# Fitting an antibody to a Paenibacillus DUF5071 protein

A tryptophan sits beside an asparagine in a surface loop of this target, a DUF5071 domain-containing protein from Paenibacillus. Nearby helices, rich in glutamate, make up much of the remaining site.

Target sequence: MDIKRLIPKDKMDIDSINKLKTLDINLIRSIIPELLEWTEDANWPTTKEIGKLLLPLGNELIPHLRKIFASDDDCWKYSILVKLVKNLPESVLSEMEADLKRLALNPTEREKQELVNEEAAEILSLLQ

Starting antibody Fv: VH: QVQLQESGPGLVKPSQTLSLTCSFSGFLDIRSRLRAGWIRQPSGKGLEWLAYINRKDDKAYNPSLKSRLTISKDTSKNQVSLKITSVTAADTAVYFCARVPHLHYNYWGQGTLVTVSS VL: DIQMTQSTSSLSASVGDRVTITCRASQRIDDELAWYQQKPGKAVKLLIYYVSRLYSGVPSRFSGSGSGTDYTLTISSLQQEDFATYFCQQSYEWPRTFGQGTKLEIK

Backbone model:
């Protein structure tokens, strides 16, 4: 089976994601960067379903999430926070506490405009 | 500081094409500023979503009007445009553009009235 | 399409009153609901997103609650400037849809 054929073809391709959810997680691991590209816009159903698909990977997501948080795409930061990061287990969120604190307490002006700081603060409140 | 401004014809004759433009200013992040939607409101009535476009030129249209709608953007001018073909009196409304970076409309223009009348 | 219903089209209340506006979705929407305020001749303002999160700069007298298909906007102590029309909106699926609006009139 060519796993890359199941990377969503467009923003509405839920069927491909549903097929990915039935597969061995080891196959999903190989295409994490390609899947994360579909989380750039929270307006599409593929973003929500990719968030659910990736959730079991836990700590393995952290390097990829840090790349997004270091990027210049502040809308992507918000989308990934609301559709994936807020649903991660507390143990994973604890590993990301410093990253979340930077977003919440020391945001850029662009991050504030995109509500990144507010969402990060909401997620931090889950660790209390 | 963040501002959206609609521009439109005011008056359009039936069967013509209605063209609207939304100009964006005050955004700090160039890559996010052209995620926008169009919403309209006939006099004394509710809000009707029309179209959405994002940074990557992905588009969504209200299926009740889909064949008549075209949304587009011009990144060099910081503008998003909407065309509605074959207009009738039912298209008379105040037209809003709004920024849609996420699931909600956090910045709106003040609206522009378009009247369709012979 | 998901229909959003605000069963009350108009409410009258006095300054200081507690006001509740309701919104009902035709199906479950996973809390992907926002509230907007519209005043004549002014840009529409976002009040609340994700059911209960207060948008920056919105007075704390506004709050939201609900789940599943039933959602409410509450103004805990009505002020003169709260005369407006209030709309709910779902973002769970395309097309995005709005409630018909509830006009709040100050006695």
């Amino acid at each position: 089976m060519d796993i890359k054929r199941l990377i969503p073809k467009d923003k509405m391709d839920i069927d491909s994601i549903n097929k990915l959810k039935t597969l061995d997680i080891n196959l999903i691991r190989s295409i994490i960067p390609e899947l994360l590209e579909w989380t750039e816009d929270a307006n599409w159903p593929t973003t929500k379903e990719i968030g659910k698909l990736l959730l079991p990977l836990g700590n393995e997501l952290i390097p990829h999430l840090r790349k997004i948080f270091a990027s210049d795409d502040d809308c992507w930061k918000y989308s990934i926070l609301v559709k994936l990061v807020k649903n991660l287990p507390e143990s994973v969120l604890s590993e990301m506490e410093a990253d979340l604190k930077r977003l919440a307490l020391n945001p850029t002006e662009r991050e504030k405009q995109e509500l990144v700081n507010e969402e990060a603060a909401e997620i931090l409140s889950l660790l209390q | 500081q963040v501002q959206l401004q609609e521009s439109g014809p005011g008056l359009v004759k039936p069967s013509q094409t209605l063209s609207l433009t939304c100009s964006f200013s005050g955004f700090l992040d160039i890559r996010s500023r052209l995620r926008a939607g169009w919403i309209r409101q006939p006099s004394g009535k509710g809000l009707e979503w029309l179209a959405y476009i994002n940074r990557k030129d992905d588009k969504a249209y209200n299926p009740s009007l889909k064949s008549r709608l075209t949304i587009s953007k011009d990144t060099s001018k910081n503008q998003v445009s909407l065309k509605i073909t074959s207009v009738t009196a039912a298209d008379t409304a105040v037209y809003f553009c709004a920024r849609v970076p996420h699931l909600h409309y956090n910045y709106w223009g003040q609206g522009t009235l378009v009247t369709v009348s012979s | 399409d998901i229909q959003m219903t605000q069963s009350t089209s108009s409410l009258s209340a006095s300054v200081g009153d507690r006001v509740t506006i309701t919104c009902r979705a035709s199906q479950r929407i996973d809390d992907e609901l926002a509230w907007y305020q519209q005043k004549p001749g002014k840009a529409v303002k976002l009040l609340i997103y994700y059911v209960s999160r207060l948008y920056s700069g919105v007075p704390s007298r506004f709050s939201g609650s609900g789940s599943g298909t039933d959602y409410t906007l509450t103004i805990s102590s009505l002020q003169q400037e709260d005369f407006a029309t209030y709309f709910c909106q779902q973002s769970y699926e395309w097309p995005r849809t709005f409630g018909q609006g509830t006009k709040l009139e100050i006695k």

All structures and binding effects here were computed, and would need checking in the laboratory. Antibody residues are marked HC (heavy chain) or LC (light chain) and numbered sequentially along each chain; unmarked residues belong to the target. Each variant was built on and compared with the template, the best design up to that point.

## The heavy-chain loops and the acidic surface

HC serine 32 to lysine was predicted to strengthen binding and entered the template. The serine had no steady contact, whereas the lysine just reached Asp72, and HC Arg35 gained a salt bridge with Asp41. A longer, positive side chain may suit this acidic patch.

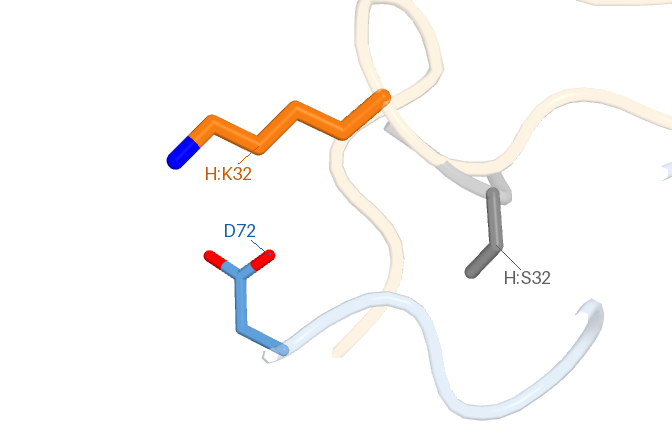
HC serine 32 to lysine near Asp72, with the old binder overlaid on the new pose (old side chain gray, new orange, target residues blue). Here and below, any dashes link polar atoms that lie close in one sampled model; the text counts only contacts that most of the models share.

HC leucine 103 to asparagine left predicted binding about the same and was not kept. Packing against Ala42 and Asn43 gave way to a hydrogen bond with the Ala42 backbone, apparently an even trade.

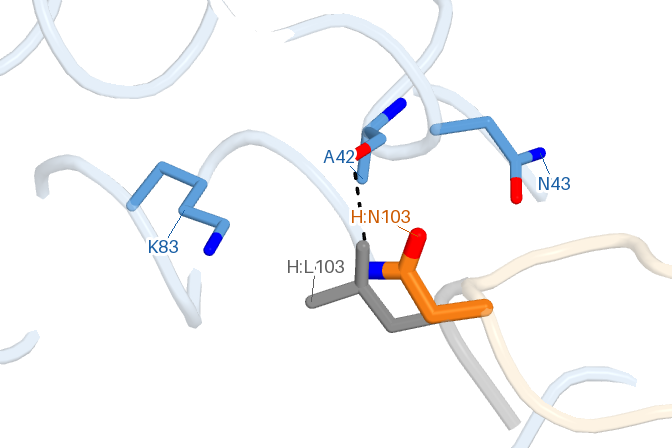
HC leucine 103 to asparagine, with Ala42, Asn43 and Lys83.

Combining HC phenylalanine 27 to histidine with HC leucine 103 to histidine gave a poorer predicted binder. HC His27 lost the phenylalanine's packing against Gln113, while HC His103 still lay against Ala42 but no longer against Asn43. Either loss could have contributed.

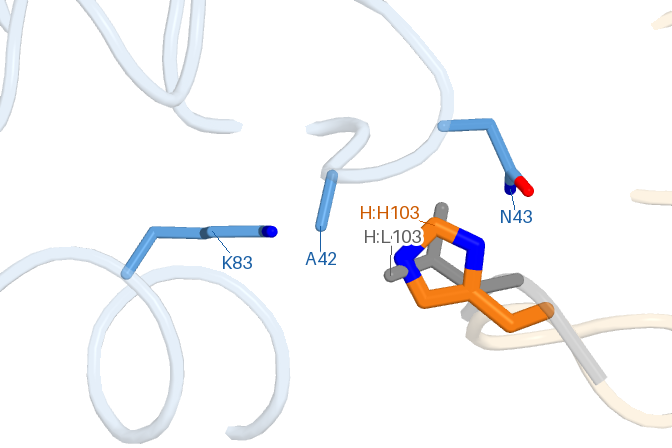
HC leucine 103 to histidine, with Ala42, Asn43 and Lys83.

Together, HC leucine 34 to methionine, HC arginine 55 to histidine and HC valine 100 to asparagine were expected to enhance affinity, and all were carried forward. HC position 34 stayed out of steady contact, HC His55 gave up a salt bridge with Glu40, and HC Asn100 preserved a backbone hydrogen bond to Asn43. The benefit may have been indirect, since HC Leu28 gained packing against Glu109 and Arg110, but no single substitution can be credited.

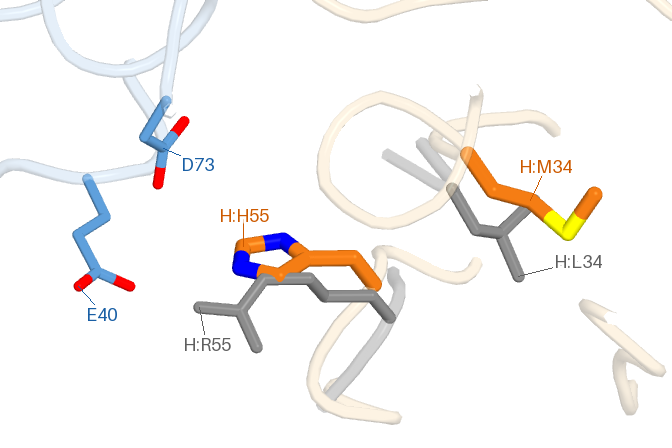
HC arginine 55 to histidine and HC leucine 34 to methionine, with Glu40 and Asp73.

HC arginine 33 to serine was predicted to bind better and became the template. The arginine had touched Cys75 and Arg110, hydrogen-bonded to Gln113 and paired with Glu114; the serine only grazed Glu114. These losses do not explain the gain, although HC Lys56 acquired a salt bridge with Asp73.

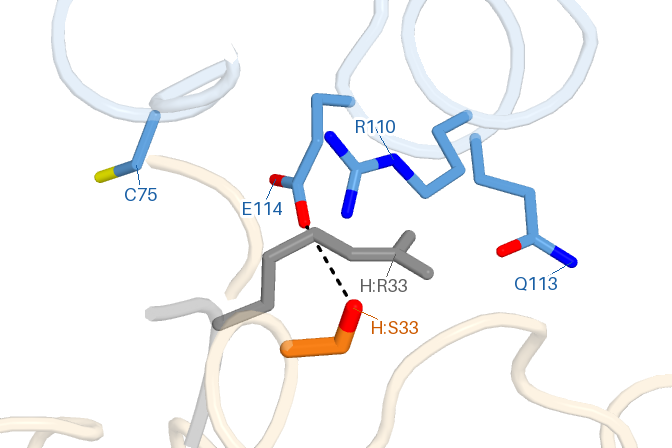
HC arginine 33 to serine among Cys75, Arg110, Gln113 and Glu114.

## The centre of the site and its rim

HC leucine 28 to glutamate, HC histidine 102 to lysine and LC arginine 96 to leucine were jointly predicted to weaken binding greatly. HC His102 had nestled against Cys75 and Tyr78 and hydrogen-bonded to Glu114, whereas the lysine sat near Lys83, a like charge. LC Leu96 could not replace the arginine's hydrogen bonds to Asn43, and HC Glu28 packed less extensively than the leucine. The damage may have been shared.

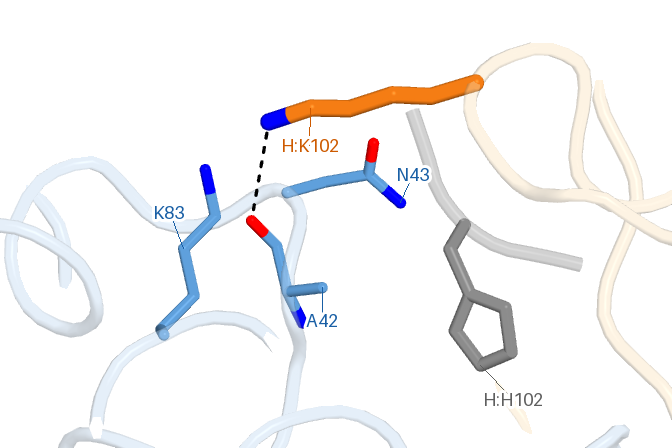
HC histidine 102 to lysine near Ala42, Asn43 and Lys83, with the old binder overlaid on the new pose.

HC aspartate 58 to phenylalanine plus HC lysine 59 to tyrosine was expected to reduce affinity. The phenylalanine extended the aspartate's contacts with Lys11 and Trp44 to Met12 and Pro45, while the tyrosine found no steady partner. HC Tyr52 meanwhile lost its hold on Asp41 and Trp44, suggesting that the added bulk disturbed an existing fit.

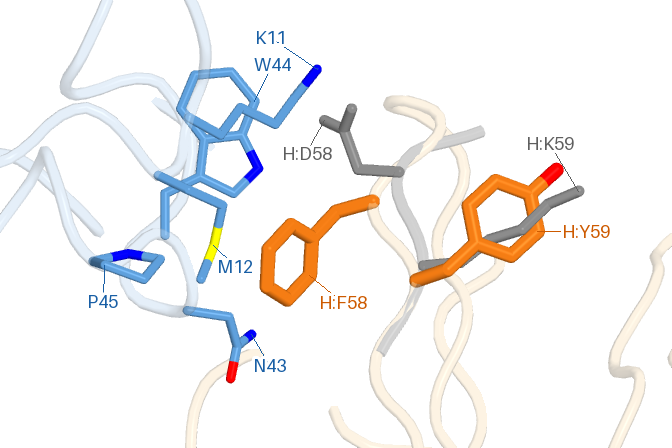
HC aspartate 58 to phenylalanine and HC lysine 59 to tyrosine, with Lys11, Met12, Trp44 and Pro45.

HC proline 101 to valine made little difference to predicted affinity, so the template stood. Valine turned glancing contacts with Glu114 and Leu115 into firmer packing, seemingly too little to matter.

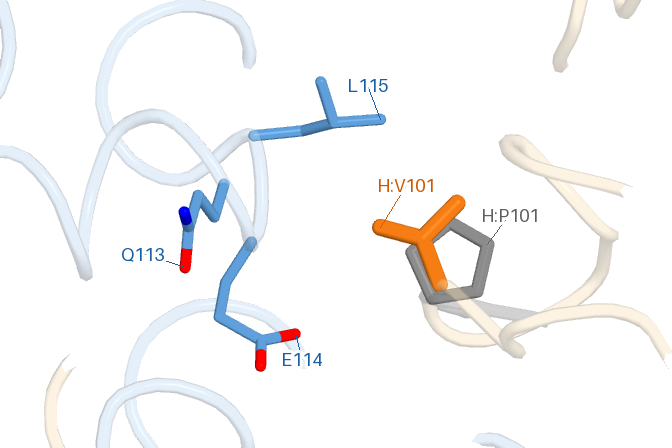
HC proline 101 to valine beside Gln113, Glu114 and Leu115.

With HC phenylalanine 27 to glycine, the antibody was predicted to bind worse. The ring had only brushed Gln113 in this template, but without it the neighbouring HC Leu28 lost its packing against Glu109 and Arg110. The phenylalanine probably helped shape its loop, which flexible glycine would do poorly.

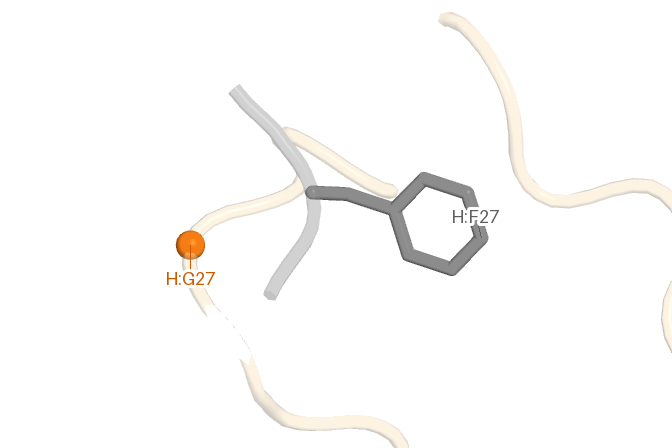
HC phenylalanine 27 to glycine, with the old binder overlaid on the new pose.

## Around Ala42, Asn43 and Trp44

HC leucine 103 to glutamate was predicted to be roughly neutral and was set aside. The glutamate stayed against Ala42 and formed a salt bridge with Lys83, but HC Asn100 lost its hydrogen bond to Asn43, perhaps cancelling the benefit.

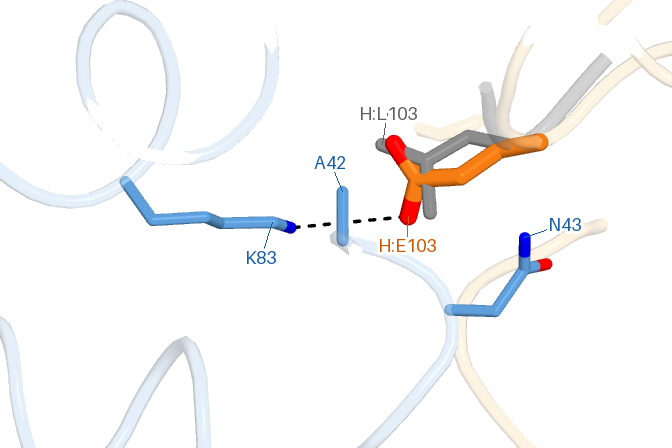
HC leucine 103 to glutamate, with Ala42, Asn43 and Lys83.

The variant carrying HC asparagine 54 to isoleucine and LC arginine 96 to aspartate was a poorer predicted binder. Isoleucine could not make the asparagine's hydrogen bond to Asp41, and the short aspartate lost the arginine's bonds to Asn43. HC Tyr52 and HC Ala60 also slipped off Trp44, so the polar contacts may help position that packing.

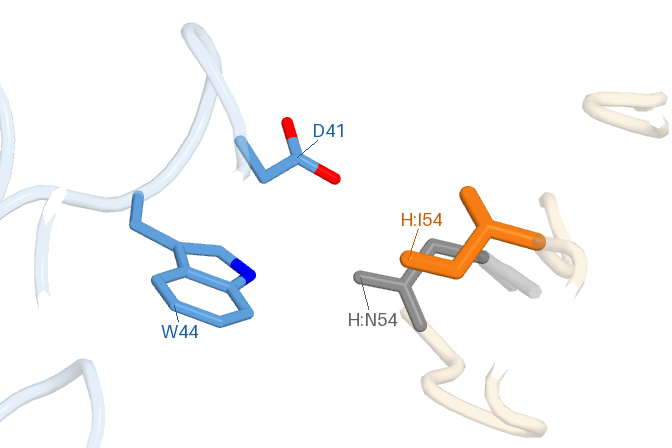
HC asparagine 54 to isoleucine beside Asp41 and Trp44.

Pairing HC phenylalanine 27 to leucine with LC tryptophan 94 to valine was predicted to weaken binding. HC Leu27 still skimmed Gln113, but LC Val94 lost the tryptophan's packing against Asn43 and Trp44 and its hydrogen bond to the Asn43 backbone. Valine has neither a broad ring nor a side-chain donor, a plausible cause, though its effect was not isolated.

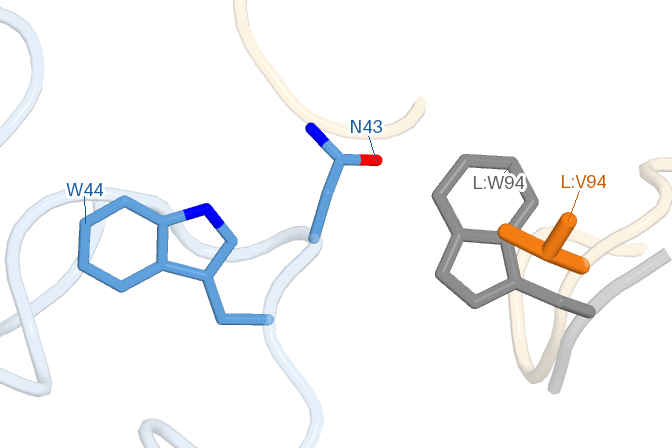
LC tryptophan 94 to valine beside Asn43 and Trp44.

## The surface around Glu114 and Leu115

HC arginine 35 to glycine was expected to reduce affinity. In this template the arginine had rested against Cys75 and formed a salt bridge with Glu114, and glycine could do neither. HC Leu28 and HC Asn100 lost contacts too, suggesting that the arginine also steadied the surrounding loops.

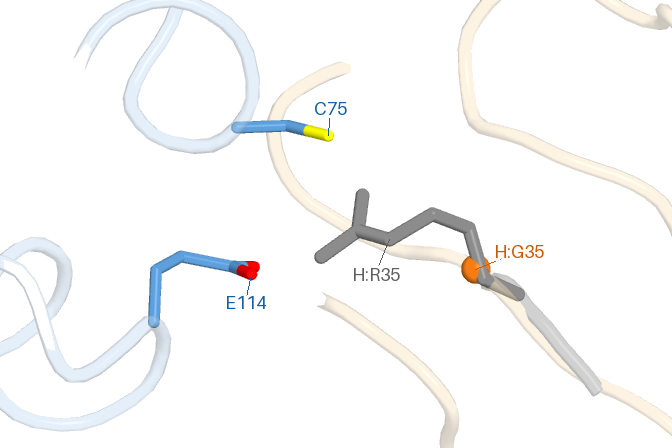
HC arginine 35 to glycine, with Cys75 and Glu114.

HC histidine 104 to tyrosine, LC aspartate 30 to glutamate and LC tyrosine 49 to arginine together left predicted binding essentially unchanged and were not retained. The first two positions made marginal contact at most. LC Arg49 exchanged the tyrosine's Leu115 packing and Glu118 hydrogen bond for a salt bridge with Glu118, possibly of similar worth.

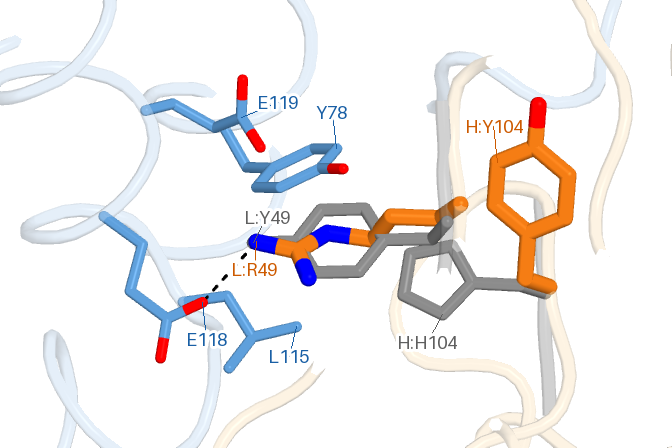
LC tyrosine 49 to arginine and HC histidine 104 to tyrosine, with Tyr78, Leu115, Glu118 and Glu119.

HC histidine 102 to tyrosine with LC arginine 96 to asparagine produced a far poorer predicted binder. The tyrosine kept contact with Tyr78 and reached Ala42, Val82 and Lys83, but abandoned Cys75 and the hydrogen bonds to Glu114. LC Asn96 made no steady contact with Asn43. The new packing apparently could not compensate for the lost polar anchors.

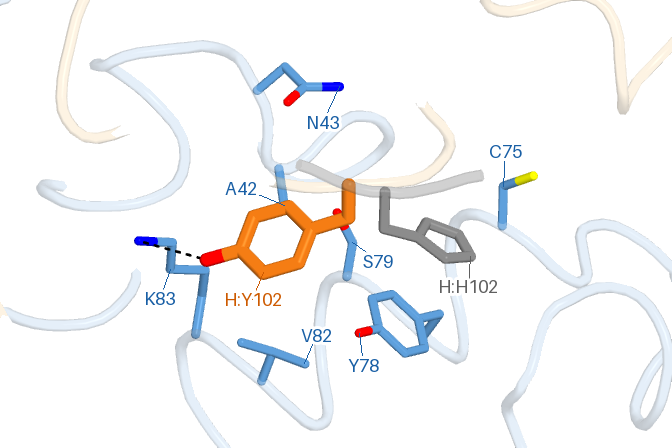
HC histidine 102 to tyrosine among Ala42, Cys75, Tyr78, Val82 and Lys83.

HC proline 101 to leucine with HC asparagine 106 to aspartate was predicted to strengthen binding, and both were kept. The leucine settled against Leu115, a hydrophobic match, while HC position 106 still had no steady contact. Elsewhere, HC Lys32 gained a hydrogen bond to the Asp72 backbone and HC Arg99 lost its salt bridge with Glu114. Valine at HC position 101 had also met Leu115 without benefit, so that contact alone does not explain the result.

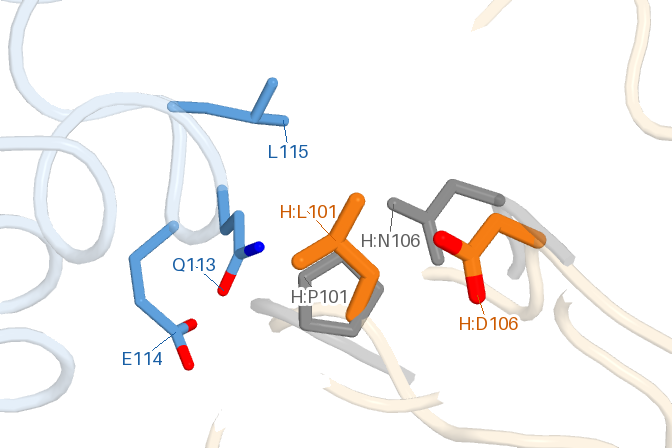
HC proline 101 to leucine and HC asparagine 106 to aspartate, with Gln113, Glu114 and Leu115.

## What the target asks of a binder

That variant was the best overall and was predicted to bind far better than the start. Its substitutions gave it HC Lys32, HC Ser33, HC Met34, HC His55, HC Asn100, HC Leu101 and HC Asp106.

Final sequence: VH: QVQLQESGPGLVKPSQTLSLTCSFSGFLDIRKSMRAGWIRQPSGKGLEWLAYINHKDDKAYNPSLKSRLTISKDTSKNQVSLKITSVTAADTAVYFCARNLHLHYDYWGQGTLVTVSS VL: DIQMTQSTSSLSASVGDRVTITCRASQRIDDELAWYQQKPGKAVKLLIYYVSRLYSGVPSRFSGSGSGTDYTLTISSLQQEDFATYFCQQSYEWPRTFGQGTKLEIK

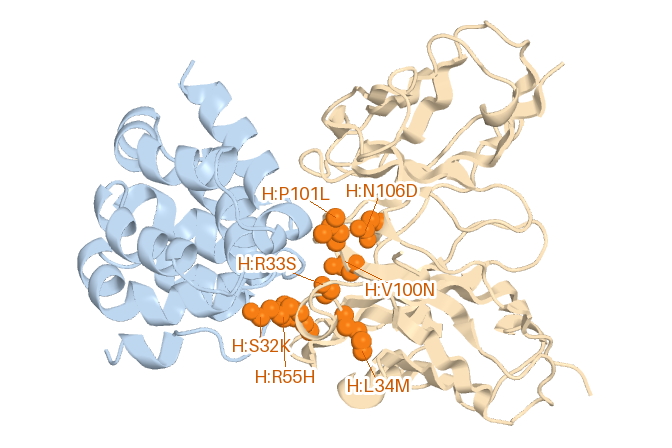
The final complex, with the target pale blue, the binder pale orange and side chains that differ from the start as orange spheres.

The predictions favored enclosing the loop from Asp41 to Trp44 with aromatic rings and hydrogen-bonding groups, supplied by HC Tyr52, HC Asn54, LC Trp94 and LC Arg96. Near Cys75 and Glu114, they favored a long cation, HC Arg35, and a compact polar ring, HC His102. Of these, only HC Arg35 was tested alone. At the rim, they preferred lysine at HC position 32 facing Asp72, small serine over arginine at HC position 33, and phenylalanine at HC position 27. HC position 103 tolerated asparagine or glutamate.

The models argued against glycine at HC positions 27 or 35, against aromatic bulk at HC positions 58 and 59 together, and most strongly against variants that replaced both HC His102 and LC Arg96.